Designing a minibinder against an AsnC family regulator

The target is an AsnC family transcriptional regulator from an unclassified Mesorhizobium.

Target sequence: MQGSRTARVPRPIFEGSITGVFVEVRLDHTAPHVFDRFAEAVAKAPEIIECHMVIGGFDYLVKARIADMATFQEFLQRVILPLPGVRETHRFASIGDVKPDALLPL

Starting binder: SISYADLSPEDKAAFDRSRELVRQGPEAMRQGLKLFAENFPDERYAGAADEFLRFLREDLGYRRPLISFNGNSMEIVLPLFPNQ

Structure prediction before any mutation:
Amino acid sequence: MQGSRTARVPRPIFEGSITGVFVEVRLDHTAPHVFDRFAEAVAKAPEIIECHMVIGGFDYLVKARIADMATFQEFLQRVILPLPGVRETHRFASIGDVKPDALLPL
Amino acid sequence: SISYADLSPEDKAAFDRSRELVRQGPEAMRQGLKLFAENFPDERYAGAADEFLRFLREDLGYRRPLISFNGNSMEIVLPLFPNQ
């Protein structure tokens, strides 16, 4: 549930701290049905709030919400790297969510 | 720049095939986007690219699709799900 119009829901770690991390992802294109399996897995991952398919560079740009940067490596190991076909990752971080995703809270 | 109406019959067929593929699941969508990028790779085709973006936005509901040309290099960025 996203709350830009801010009905107050207690989510102490994610409110007002770090809102997003961007991860560039490349898949192994030789794995069977890898893009379908990746999309299905992304849809089920609550930490992933946006995912964009990219042609001409890496394969996906993933936006995720994490508690803080100290947990980022655990997030990669637990959420991103197990996704179907993931071969490489690079990361970005942001200090805030400057483009709200409407009313889609974590 | 070259619009859809200006395309050769062969290029129109590639454009139409790209649209057909993008309507399908993520595997076919990726194939359709790659087909588009291979056949319309540079800013001569900016008109056709605008028409393809309009199709993605208006017909399929993708919120902010992007096509960017950088010399002979093209990048397409598309939300994985239409209502994202």
């Amino acid at each position: 549930m996203q709350g830009s119009r801010t009905a107050r829901v207690p989510r102490p770690i994610f409110e007002g701290s770090i809102t997003g991390v961007f991860v560039e992802v490349r898949l192994d294109h030789t794995a069977p049905h890898v893009f379908d399996r990746f999309a299905e897995a992304v849809a089920k991952a609550p930490e992933i709030i946006e995912c964009h398919m990219v042609i001409g560079g890496f394969d996906y740009l993933v936006k995720a919400r994490i508690a803080d940067m100290a947990t980022f490596q655990e997030f990669l190991q637990r959420v991103i790297l197990p996704l179907p076909g993931v071969r490489e990752t690079h990361r970005f971080a942001s200090i805030g969510d400057v483009k709200p995703d409407a009313l889609l809270p974590l | 720049s070259i619009s859809y109406a200006d395309l050769s019959p062969e290029d129109k067929a590639a454009f139409d095939r790209s649209r057909e593929l993008v309507r399908q699941g993520p595997e076919a969508m990726r194939q359709g986007l790659k087909l588009f990028a291979e056949n319309f790779p540079d800013e001569r085709y900016a008109g056709a690219a605008d028409e393809f973006l309009r199709f993605l936005r208006e017909d399929l509901g993708y919120r902010r699709p992007l096509i960017s040309f950088n010399g002979n290099s093209m990048e397409i960025v598309l939300p994985l799900f239409p209502n994202q």

All structures and outcomes here are computational predictions, not measurements.

Round 1 makes three changes in the binder's strands: S68E, N70K and M74L. S68 and N70 have no lasting contact with the target, while M74 grazes target I55 and G56. Together they probably improve binding, and this becomes the working design. The new residues touch no more than the old, so the contacts leave the gain unexplained.

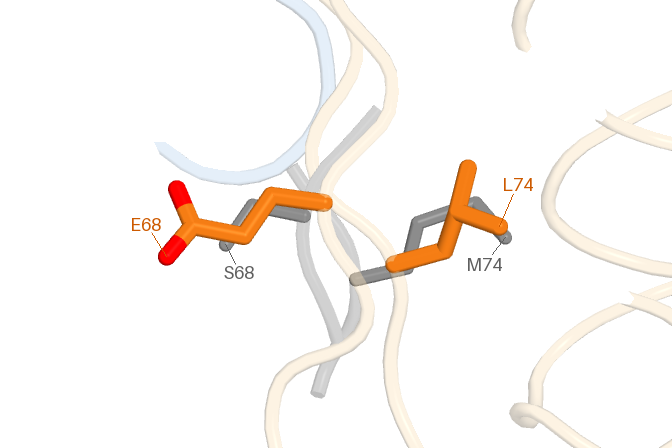
M74L and S68E, with old side chains gray and new ones orange; target residues, blue in other close-ups, are too distant to draw. The close-ups each come from a single predicted structure, whose polar contacts are dashed; the text counts only contacts that most of the models share.

Round 2 tries I76A in the second strand, where I76 lies against target I55 and shares a backbone hydrogen bond with it. Versus the working design, I76A is predicted to bind worse. Alanine keeps both contacts, and binder R64 gains a salt bridge to target E50, but a methyl group presumably buries less of I55.

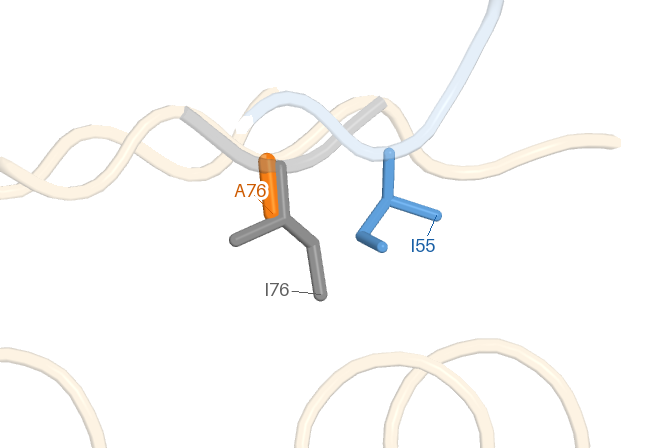
I76A beside target I55.

Round 3 brings R64V to a binder loop position with no consistent target contact. Next to the working design, this variant is expected to bind worse. Valine finds no regular partner either, and the contacts offer no reason.

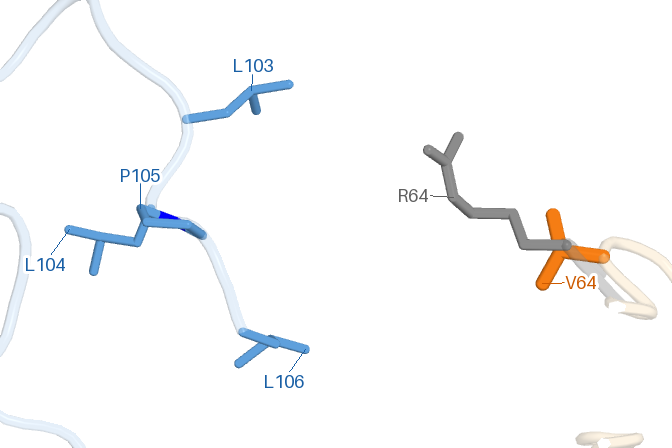
R64V with target L103, L104, P105 and L106.

Round 4 combines L78T and P79I in the second strand. L78 pairs its backbone with target M53, and P79 rests on target H52. The pair probably impairs binding. Both contacts persist, but among several shifts elsewhere, binder L80 leaves target A39 and binder Q84 leaves target E50. Polar threonine may suit the methionine's surroundings poorly, though either change could be responsible.

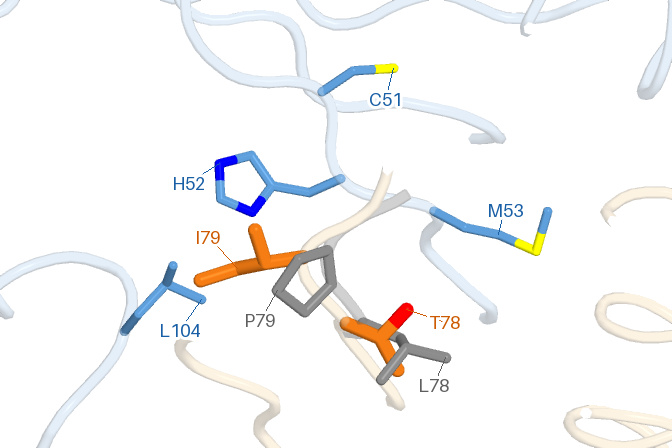
L78T and P79I with target C51, H52, M53 and L104.

Round 5 tries E75V, at a second-strand position that just brushes target V54 and I55. Versus the working design, E75V is predicted to bind better, and it is kept. Valine only skims target I55 and G56, while binder R30 gains a hydrogen bond to target H29. Removing a charge beside nonpolar residues may be what helps.

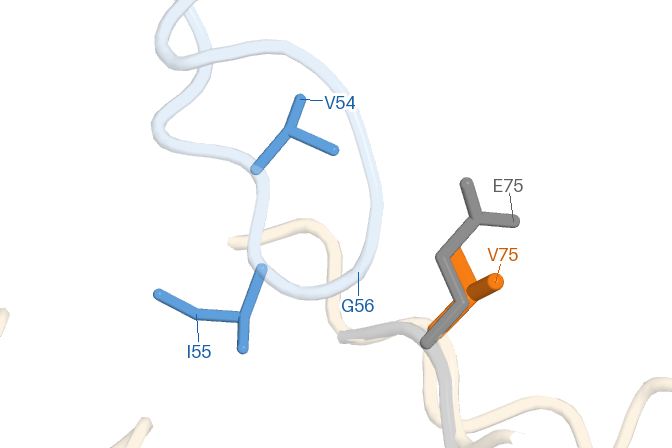
E75V beside target V54, I55 and G56.

Round 6 pairs L33Y, in the second helix, with I76V. Both original side chains lean on target I55. Next to the working design, the variant is modelled to bind far worse. Both replacements still touch I55 and the tyrosine also reaches target M53, but binder R30 loses its bond to target H29, and binder E27 its packing against target D36. The ring may crowd this patch, or valine may underfill it.

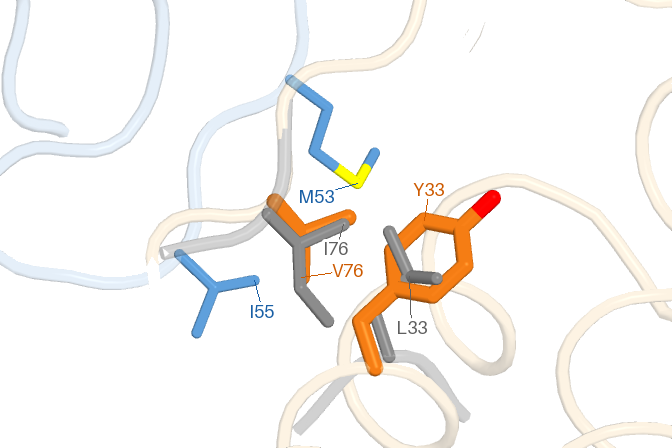
I76V and L33Y with target M53 and I55.

Round 7 makes L78E, where the binder's backbone pairs with target M53. This probably impairs binding severely. The variant cannot be placed reliably on the target, so its contacts are unknown. A carboxylate would plausibly be costly to bury beside methionine.

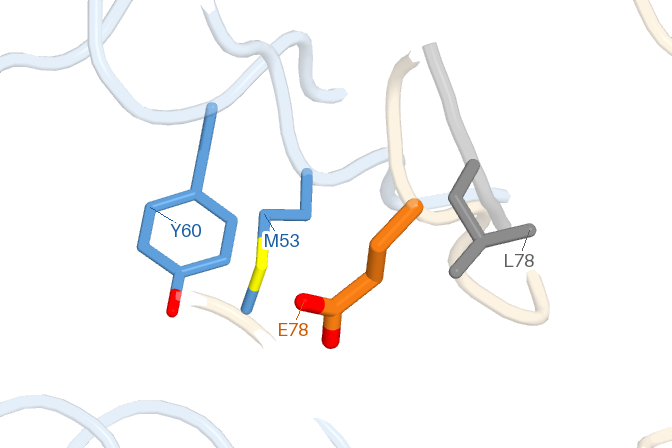
L78E, laid onto the earlier design's pose, with target M53 and Y60.

Round 8 tries L80F in the loop after the strand. L80 nestles against target A39, C51 and Y60, with a backbone hydrogen bond to C51. Versus the working design, L80F is predicted to bind far worse. Phenylalanine keeps the bond but trades target Y60 for V42, suggesting that the ring cannot sit where leucine does.

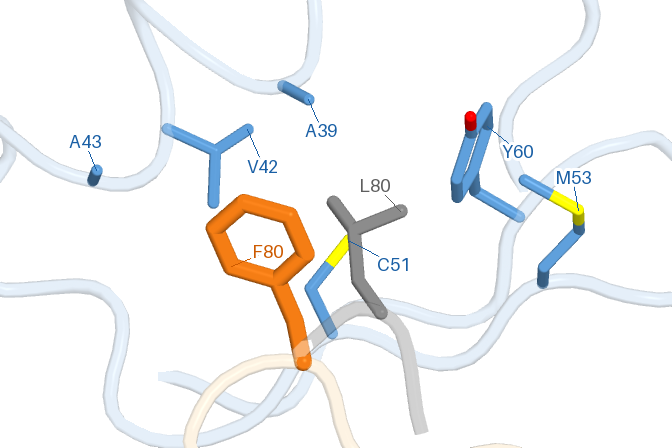
L80F among target A39, V42, A43, C51, M53 and Y60.

Round 9 combines V75A and L78A. V75 lightly touches target I55 and G56, and L78 pairs with target M53. Next to the working design, the variant is expected to bind far worse. Those contacts survive, though binder E27 loses its packing against target D36. Backbone pairing alone seems insufficient when the side chains shrink, but the two changes cannot be separated here.

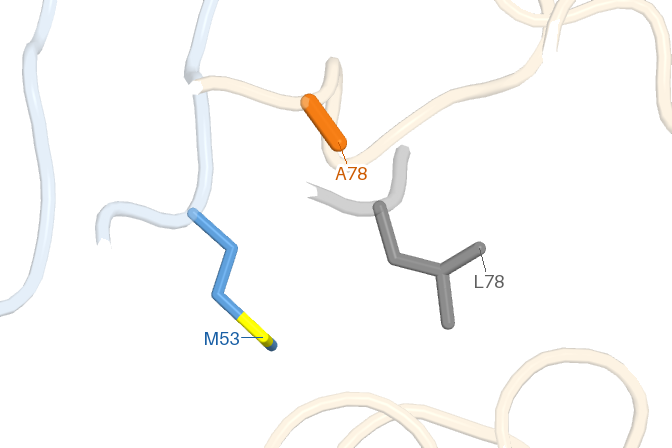
L78A beside target M53.

Round 10 makes E27Y in the second helix. E27 sits against target H33, F35 and D36 and hydrogen-bonds to the backbone of target V34, F35 and D36, despite the aspartate's like charge. E27Y probably impairs binding. Tyrosine merely grazes D36, and binder P26 comes away from target D36 and A39. Those hydrogen bonds are evidently worth more than relief from the repulsion.

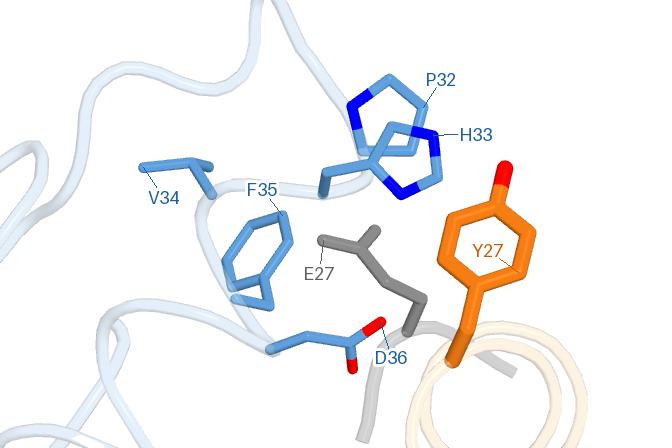
E27Y with target P32, H33, V34, F35 and D36.

Round 11 joins P26R with F81Y. In the helix, P26 contacts target F35, D36 and A39; in the loop, F81 contacts target A43. Versus the working design, the pair is predicted to bind far worse. Arginine adds a salt bridge to D36 and tyrosine a hydrogen bond to the A39 backbone, but binder E27 loses target H33 and its bonds to V34 and F35. The new polar contacts may come at the expense of better ones.

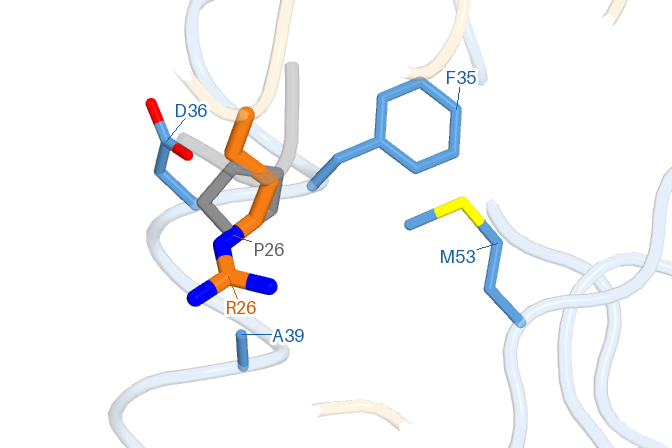
P26R with target F35, D36, A39 and M53.

Round 12 tries L78Y, again opposite target M53. Next to the working design, this variant is modelled to bind far worse. The backbone bond remains, so the contacts show no cause; perhaps tyrosine is too bulky or polar here.

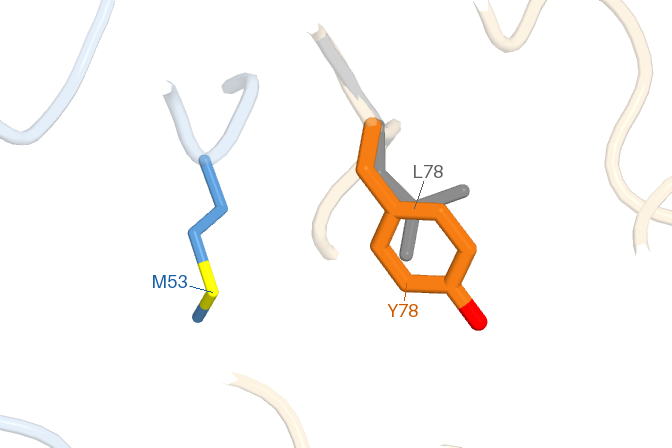
L78Y beside target M53.

Round 13 combines V77A and L78I. V77 lies against target H52 and V54, next to the pairing between binder L78 and target M53. Together they probably improve binding, and both are carried forward. A77 touches target H52 and L104, and I78 keeps the pairing. Binder K70 now contacts target L106 and hydrogen-bonds to its backbone, while binder L80 shifts from target A39 to M53. Isoleucine retains leucine's nonpolar bulk and favors strands, and alanine may let the chains settle closer, but neither is tested alone.

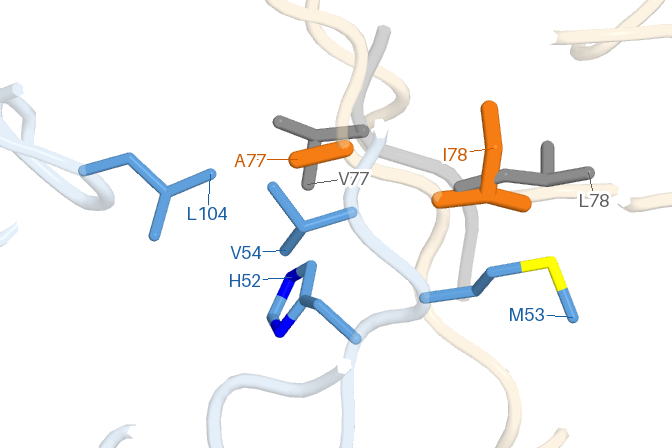
V77A and L78I with target H52, M53, V54 and L104.

Round 14 makes E27Y in this new background, where E27 still bonds to the backbone of target V34 through D36. Versus the working design, it is predicted to bind far worse. Tyrosine again only brushes D36, binder P26 loses target F35 and A39, and binder K70 loses its bond to target L106. The glutamate appears to anchor this part of the helix.

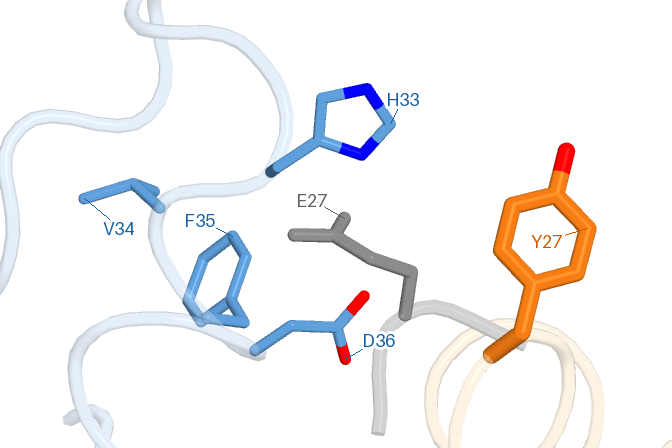
E27Y with target H33, V34, F35 and D36.

Round 15 tries R30Q on the same helix. R30 lies across target F35 and M53, hydrogen-bonds to H29 and forms a salt bridge with D59. Next to the working design, the variant is expected to bind better, and it is adopted. Glutamine gives up both polar links and rests against target F35, M53 and I55. Binder L33 gains target M53, although some other contacts lapse, including binder K34's packing against I55. A shorter, neutral side chain may suit this largely nonpolar patch.

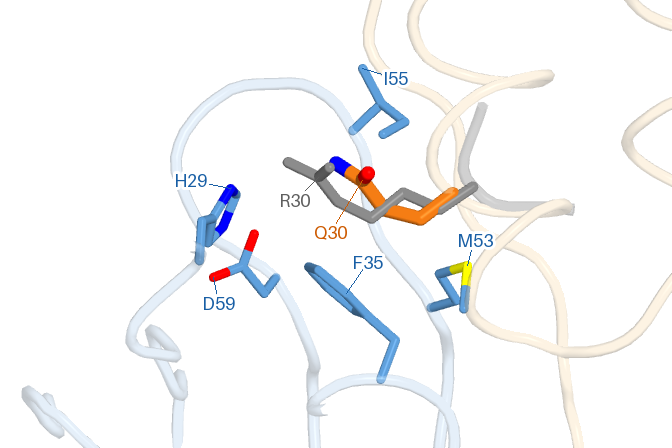
R30Q with target H29, F35, M53, I55 and D59.

Round 16 combines Q30M, K34V and P79H. Q30 contacts target F35, M53 and I55, K34 scarcely reaches I55, and P79 rests on target H52. The trio probably impairs binding severely. Methionine exchanges target I55 for D59, valine stays marginal, and histidine adds target E50. Meanwhile binder F81 loses target I48 and I49, and binder Q84 its packing against E50. Replacing the proline may unsettle the following loop, as could also happen in round 4, though neither round isolates it.

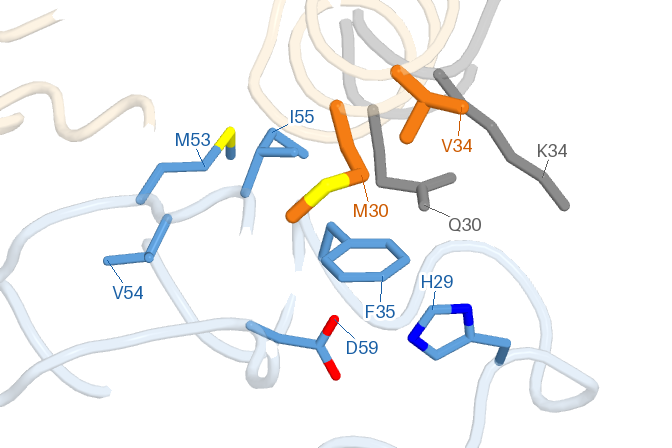
Q30M and K34V with target H29, F35, M53, V54, I55 and D59.

The best design comes from round 15, carries R30Q, S68E, N70K, M74L, E75V, V77A and L78I, and is predicted to bind far better than the start.

Its sequence: SISYADLSPEDKAAFDRSRELVRQGPEAMQQGLKLFAENFPDERYAGAADEFLRFLREDLGYRRPLIEFKGNSLVIAIPLFPNQ

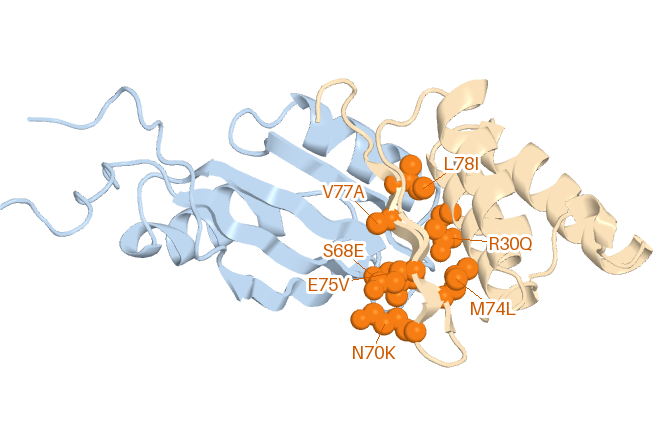
The final complex, target pale blue and binder pale orange, with side chains that differ from the start as orange spheres.

The predictions favor a binder that pairs its backbone with the target's strand, through binder positions 76, 78 and 80 to target I55, M53 and C51. These positions want substantial aliphatic side chains: isoleucine at 76, isoleucine or leucine at 78, and leucine at 80. Nearby, valine is preferred to glutamate at 75, alanine works at 77 alongside I78, and P79 and F81 are best retained.

On the binder's helix, they favor E27 for its bonds to the target backbone, with P26, a neutral Q30 and L33 covering the patch around target F35, M53 and I55. They argue against aromatic rings at binder positions 27, 78 and 80, a negative charge at 78, trimming 76, and assuming that an extra salt bridge will pay for lost packing or hydrogen bonds.